Designing a minibinder against a GNAT family N-acetyltransferase from Pseudomonadaceae

Target sequence: MKARDAHQVWAVGAPDIQACACIQPLTDGNGHWLTSLFVDPTVRNQGLAGRLLSQMRLAVSGSIWLFCRPELADLYHHHGYQITGNLPESLASKLQRYRREKDLIALVNLG

Starting binder: QIRLKRIEDDLIRVEFTEEFLRELESGKISLTEGEKRVLKAIKRFLERVGAFDEPLRRLLRVIKQ

Backbone model:
Amino acid sequence: MKARDAHQVWAVGAPDIQACACIQPLTDGNGHWLTSLFVDPTVRNQGLAGRLLSQMRLAVSGSIWLFCRPELADLYHHHGYQITGNLPESLASKLQRYRREKDLIALVNLG
Amino acid sequence: QIRLKRIEDDLIRVEFTEEFLRELESGKISLTEGEKRVLKAIKRFLERVGAFDEPLRRLLRVIKQ
Repeated sequence: MKARDAHQVWAVGAPDIQACACIQPLTDGNGHWLTSLFVDPTVRNQGLAGRLLSQMRLAVSGSIWLFCRPELADLYHHHGYQITGNLPESLASKLQRYRREKDLIALVNLG
Repeated sequence: QIRLKRIEDDLIRVEFTEEFLRELESGKISLTEGEKRVLKAIKRFLERVGAFDEPLRRLLRVIKQ
């Protein structure tokens, strides 16, 4: 299995999982796409999202991109993410399609 | 193959490729009991809280029950 070709799922919590997130490599650039960040609502605001974001930042090189609702931008900003209008073509196409249905912005962590 | 790594006492990473998923779906390969345990725990959590990307959903379908 090649590291660049692998999807990663990160999970935190014991004895039961309380948060997870996914990250996958992009084929059209030196970067990754972070998706599916979920935290159990009963333990929100205990830093679990931050732990996952920090671990994934350390685990991959290059830019990490994500889409989120605008009201979440401050959360990600605290973890090194910035609003961006410059995306790899594959992600720009996805964002354009998703925006037909959802109010989303793109963020990047340049490393 | 799928790779599981414990990073901290309560933090794990699961890695998999598209090729691995196709082989698993076709029945060409199977998961170990330890791999199933970890993935079932993730599946229970994700079913409780919502949607996730397609490759993860495909992986979790194979575990059954």

Nothing here has been measured: every structure and every effect on binding is a computed prediction.

1. What is the expected outcome of alanine in place of the binder's Val14, aspartate in place of Leu46 and glutamate in place of Asp53? These residues respectively pair backbones with target Val9, rest against target Cys20 and Phe38, and hydrogen-bond to target Thr35. Predicted binding is comparable to that of the parent sequence, the best design so far, which stays. Ala14 keeps the pairing, Asp46 makes no lasting contact, and Glu53 reaches target Tyr98. New contacts from binder Ala51 and Phe52 may offset the lost leucine.

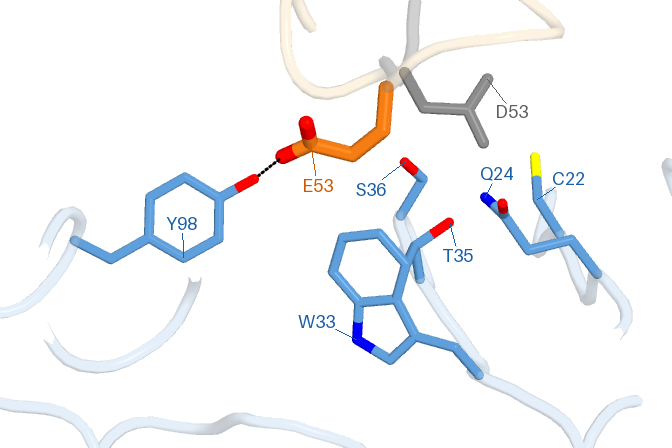
Glutamate (orange) in place of binder Asp53 (gray), with target residues including Thr35 and Tyr98 in blue. Throughout, dashed lines are the polar contacts of just the one model drawn; the text follows the consensus of the predictions, so the two can differ.

2. What would you anticipate from valine in place of binder Ile12, which pairs backbones with target Ala11 and leans on it? Essentially no predicted change, so the parent stays. Valine keeps both interactions and also touches target Ala14. Both side chains are beta-branched and suit a strand, which probably makes them interchangeable.

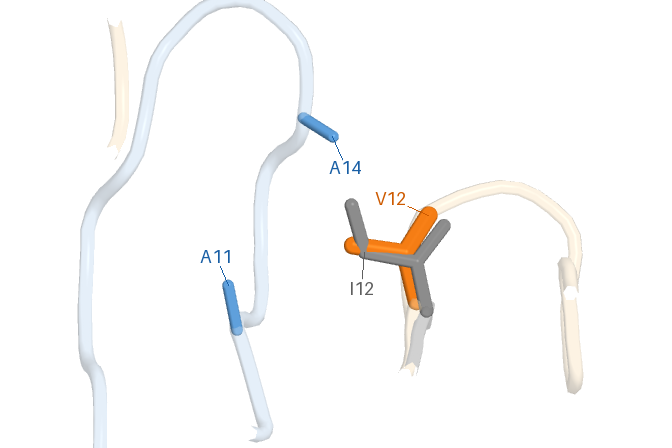
Valine in place of binder Ile12, near target Ala11 and Ala14.

3. What would glutamate in place of binder Arg13, alanine in place of Phe16 and alanine in place of Val49 do to binding? Arg13 lies against target Gln8 and Trp10, Phe16 covers target His7 and Val9, and Val49 only grazes the target around Phe38. The mutant is predicted to bind far more weakly and is dropped. Glu13 retains only Trp10, Ala16 keeps just its backbone bond to His7, and Ala49 meets Phe38. Thinner packing along the strand may be responsible, though no single replacement can be blamed.

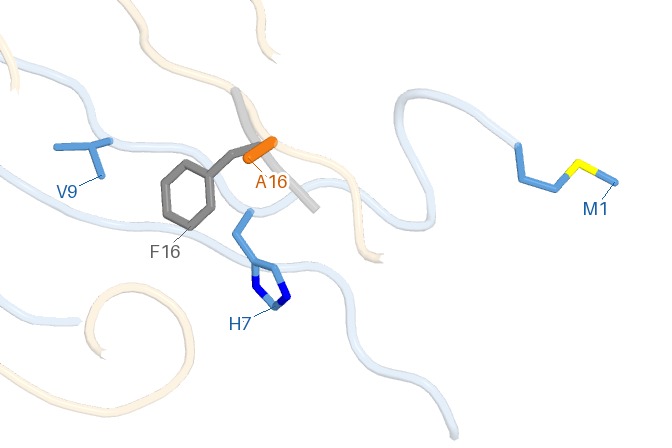
Alanine in place of binder Phe16, near target His7 and Val9.

4. How should the binder fare with leucine in place of Arg13, asparagine in place of Val14 and glutamate in place of Asp53? The originals contact target Gln8 and Trp10, Val9, and Thr35, respectively. Binding is likely impaired, so the parent stays. Leu13 and Asn14 preserve the old contacts, while Glu53 loses the Thr35 hydrogen bond. Glu53 was tolerated in the first mutant, so the lost positive charge or asparagine's poor fit to strands may matter more.

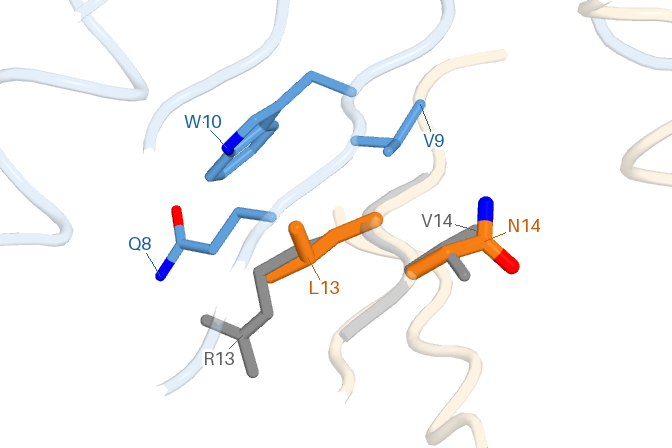
Leucine and asparagine in place of binder Arg13 and Val14, near target Gln8, Val9 and Trp10.

5. What if the binder has leucine in place of Glu8, which forms a salt bridge with target Arg51, and methionine in place of Phe16, which covers target His7 and Val9? Essentially no change is predicted, and neither is kept. The bridge disappears and Met16 retains only the backbone bond, while binder Asp53 picks up His7. Neither the bridge nor the ring appears indispensable.

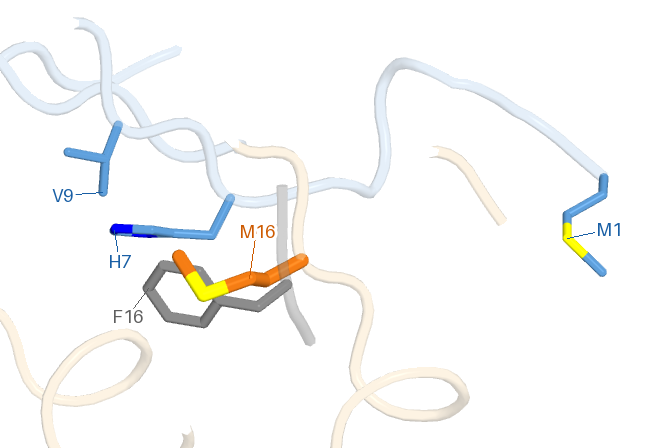
Methionine in place of binder Phe16, near target His7 and Val9.

6. Would you expect any effect from leucine in place of binder Asp10, glutamine in place of Leu11 and leucine in place of Val14? On the target, Asp10 binds the Gly13 backbone and Arg51, Leu11 nestles against Trp10, Val12 and Gln55, and Val14 pairs with Val9. Predicted binding weakens greatly, and the mutant is discarded. Leu14 adds packing on Val9, but Gln11 loses Val12, and neither Leu10 nor binder Glu8 bridges to Arg51. Leaving that charge unpartnered while making a hydrophobic contact polar plausibly explains the drop.

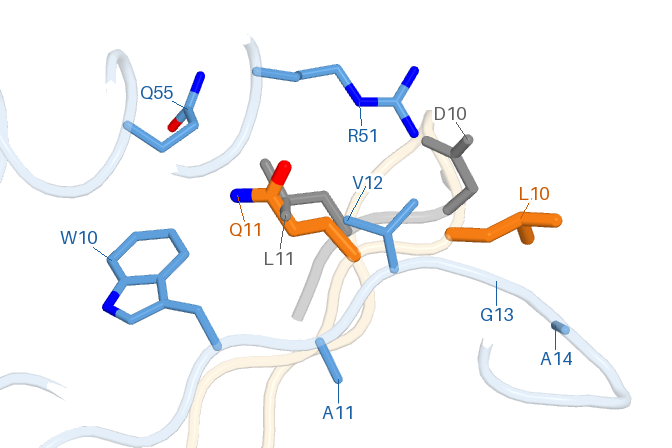
Leucine and glutamine in place of binder Asp10 and Leu11, near target Trp10, Val12, Gly13 and Arg51.

7. What is the outlook for valine in place of binder Ile12, alanine in place of Val14 and alanine in place of Glu15? The first two pair with target Ala11 and Val9, and Glu15 touches target Met1 and Gln8. Binding is likely comparable, so the parent stands. Ala15 hardly reaches the target, but the strand pairing survives, suggesting that these positions work mainly through their backbones.

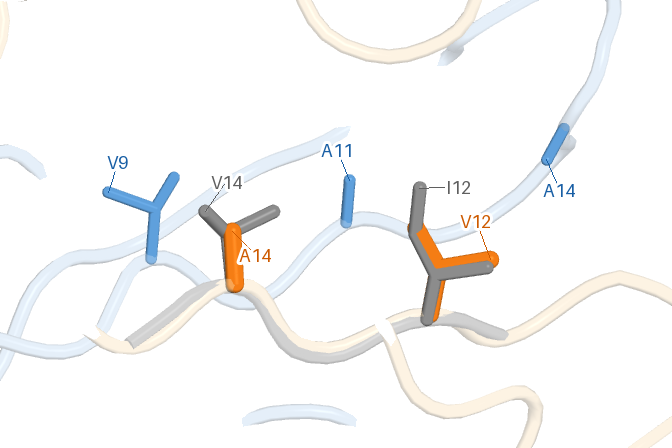
Valine and alanine in place of binder Ile12 and Val14, near target Val9, Ala11 and Ala14.

8. What would you anticipate from lysine in place of binder Glu8, a salt-bridge partner of target Arg51? Essentially no predicted change, and Glu8 stays. Lysine only brushes Arg51. The charge reversal is probably tolerated because binder Asp10 still pairs with that arginine.

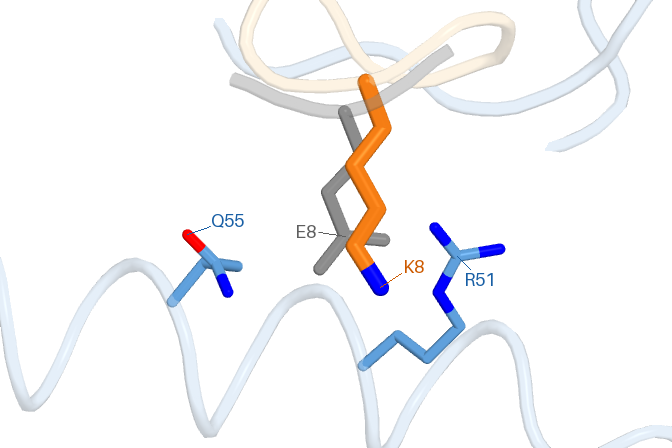
Lysine in place of binder Glu8, near target Arg51 and Gln55.

9. What would tyrosine in place of Phe52, a binder loop residue that grazes target Ser36, do to binding? Probably nothing, and the parent remains. Tyr52 makes no persistent target contact, so its added hydroxyl seems to have little to offer.

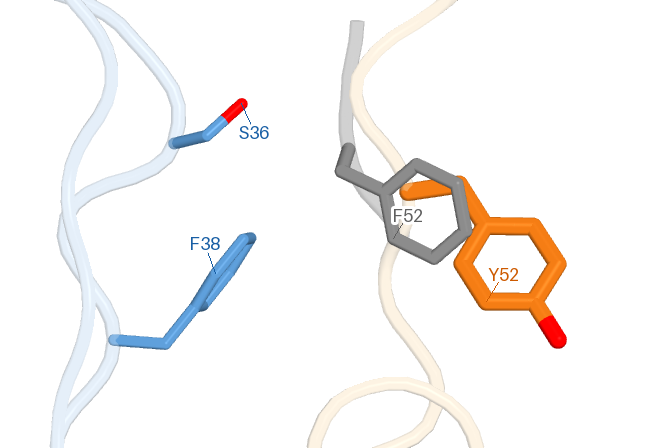
Tyrosine in place of binder Phe52, near target Ser36 and Phe38.

10. What is expected of phenylalanine in place of binder Asp10, which contacts target Gly13 and Arg51? Binding is likely impaired, so aspartate stays. Phe10 keeps the backbone bond to Gly13 and adds contact with target Ala14, but cannot form the salt bridge. As this replacement comes alone, it suggests that charge pairing here is worth more than hydrophobic bulk.

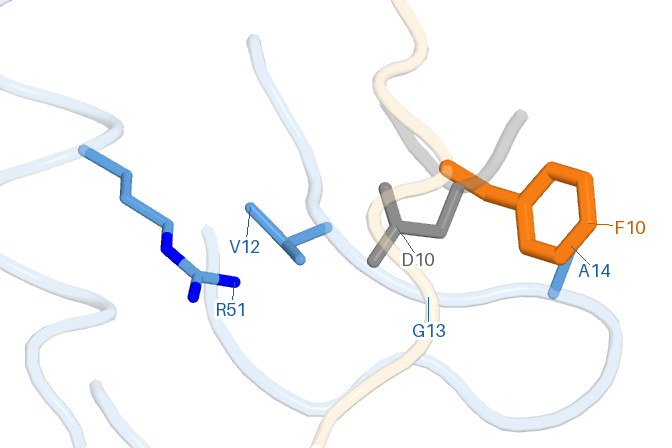
Phenylalanine in place of binder Asp10, near target Gly13, Ala14 and Arg51.

11. What would follow from asparagine in place of Ala51, in a binder loop just within reach of target Phe38? Essentially no predicted change, and the parent is retained. Asn51 only skims target Ser36 and Phe38, probably too peripheral a position for its amide to help.

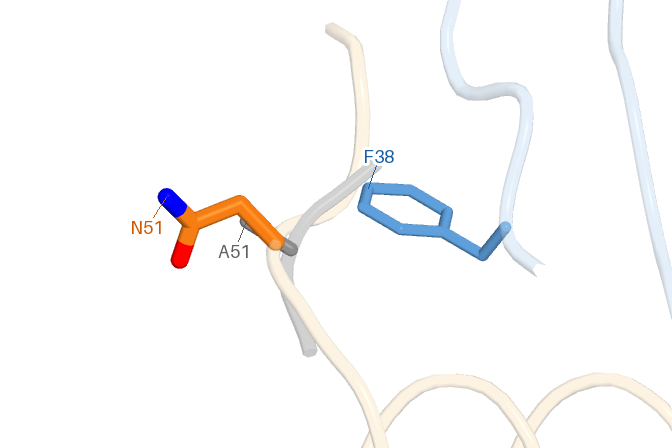
Asparagine in place of binder Ala51, near target Phe38.

12. What would tyrosine in place of binder Phe16 and arginine in place of Ala41 do? Phe16 covers target His7 and Val9, while Ala41, in the second helix, scarcely meets target Ile17. They probably strengthen binding, and this mutant becomes the parent sequence. Tyr16 keeps His7 but loses Val9. Arg41 lies against Ile17 and hydrogen-bonds to the backbone of target Gly13 and Pro15. A long hydrogen-bond donor suits a loop's exposed carbonyls, although neither replacement is tested alone.

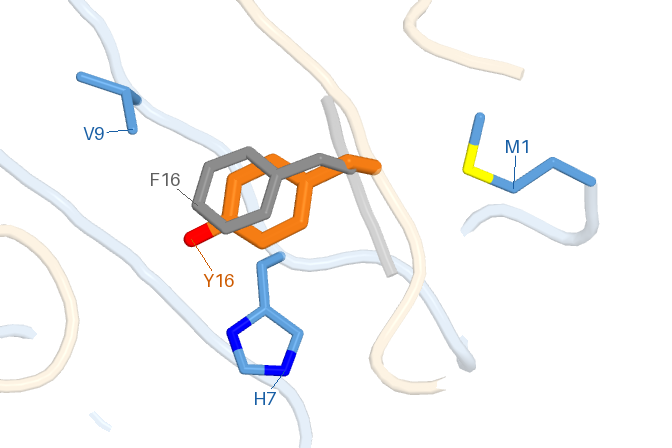
Tyrosine in place of binder Phe16, near target His7 and Val9.

13. What is the expected outcome of methionine in place of binder Gln1, which has no stable target contact? Binding is likely improved, and the methionine joins the parent sequence. It makes only glancing contact with the target's own Met1, so the contacts do not explain the gain.

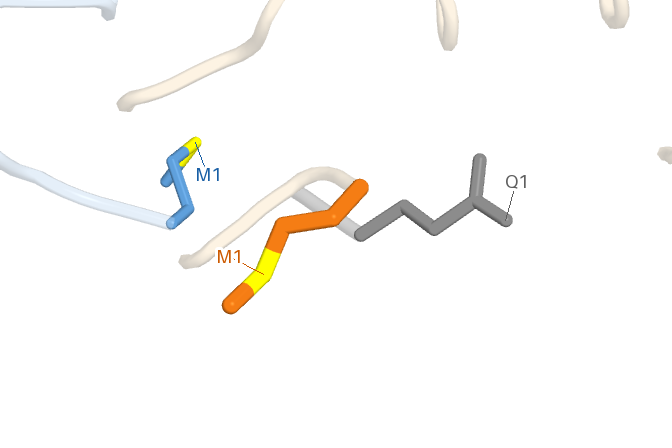
Methionine in place of binder Gln1, near target Met1.

14. What would you anticipate from valine in place of binder Ile12, proline in place of Glu18 and valine in place of Ile29? Ile12 pairs with target Ala11, Glu18 brushes target His7, and Ile29 has no steady partner. A predicted improvement, and all three are carried forward. Val12 rests on Ala11, Val29 stays clear of the target, and Pro18 settles against target Asp5 and His7. Val12 alone was neutral earlier, so proline, which suits the start of a helix, is a plausible but unproven contributor.

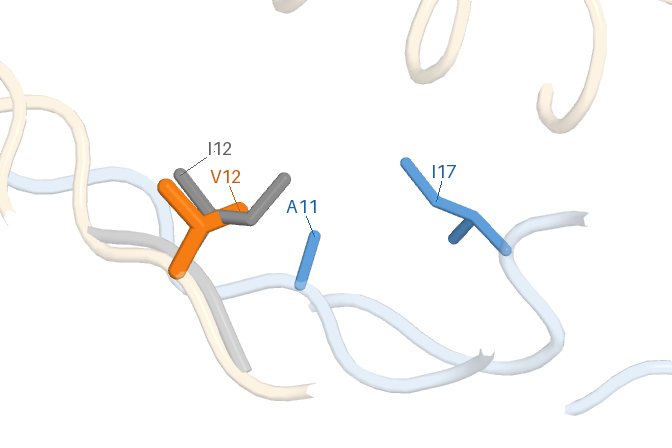
Valine in place of binder Ile12, near target Ala11 and Ile17.

15. What would alanine in place of binder Glu15, alanine in place of Glu33 and phenylalanine in place of Val49 do? Glu15 now touches target Ala6, Glu33 has no steady contact, and Val49 meets target Asp40. They probably weaken binding, so the parent stays. Ala15 loses its packing, Phe49 contacts target Phe38 and Pro41 instead, and binder Arg48 loses its hydrogen bond to target Ile17. Since Ala15 was tolerated before, the bulky ring may be disturbing its neighbor.

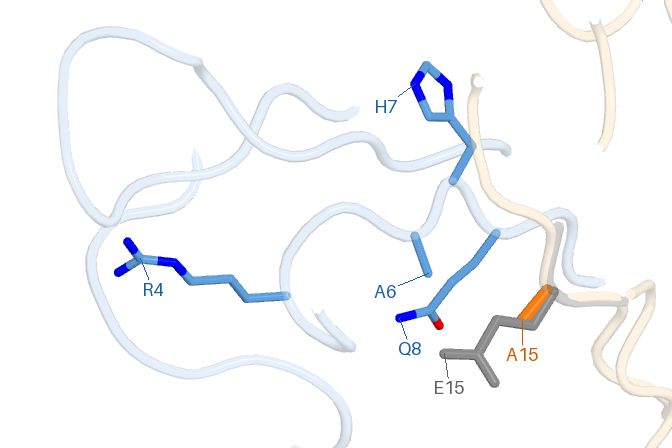
Alanine in place of binder Glu15, near target Ala6, His7 and Gln8.

16. How should the binder fare with glutamate in place of Arg13, aspartate in place of Glu15 and leucine in place of Arg48? Arg13 rests on target Trp10, Glu15 touches target Ala6, and Arg48 binds target Asp40 and the Ile17 backbone. Binding is likely impaired, and the parent is kept. Glu13 still meets Trp10, but Asp15 falls short of Ala6 and Leu48 loses both polar links. Losing those links is a plausible cause, though losing Arg13 may contribute.

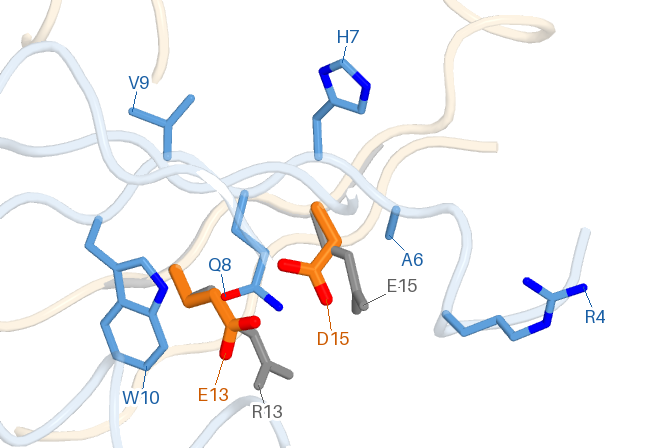
Glutamate and aspartate in place of binder Arg13 and Glu15, near target Ala6, Gln8 and Trp10.

The best design is the fourteenth mutant, predicted to bind far better than the start. It carries Met1, Val12, Tyr16, Pro18, Val29 and Arg41.

Final binder: MIRLKRIEDDLVRVEYTPEFLRELESGKVSLTEGEKRVLKRIKRFLERVGAFDEPLRRLLRVIKQ

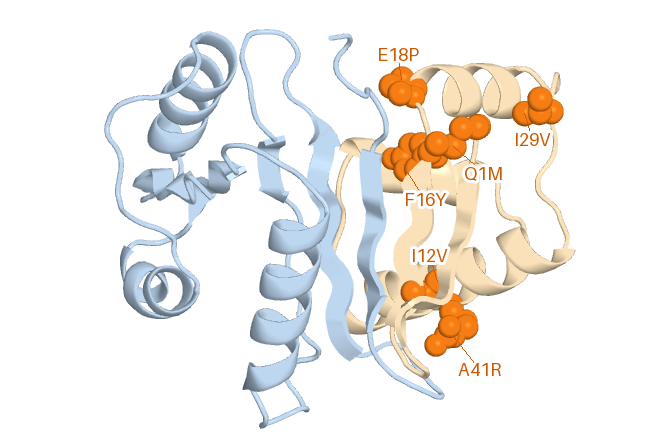
The final complex, with the target in pale blue, the binder in pale orange and the changed side chains as orange spheres.

The predictions favor a binder whose positions 10, 12, 14 and 16 pair backbones with the target from Gly13 to His7. Along that stretch they favor aspartate at 10 facing target Arg51, hydrophobic Leu11 against target Trp10, isoleucine or valine at 12, and tyrosine at 16, followed by proline at 18. On the second helix, they favor arginines at 41 and 48 to reach the target's loop backbone and Asp40. Binder Phe45 and Leu56 provide hydrophobic packing near target Phe38 and Cys22, respectively, though neither was varied. Binder positions 8, 51 and 52 tolerate the changes tried.

The clearest thing to avoid is a hydrophobic residue at binder position 10. Replacing Arg13 or Arg48, making Leu11 polar and enlarging Val49 also look unfavorable, though each was seen only alongside other replacements.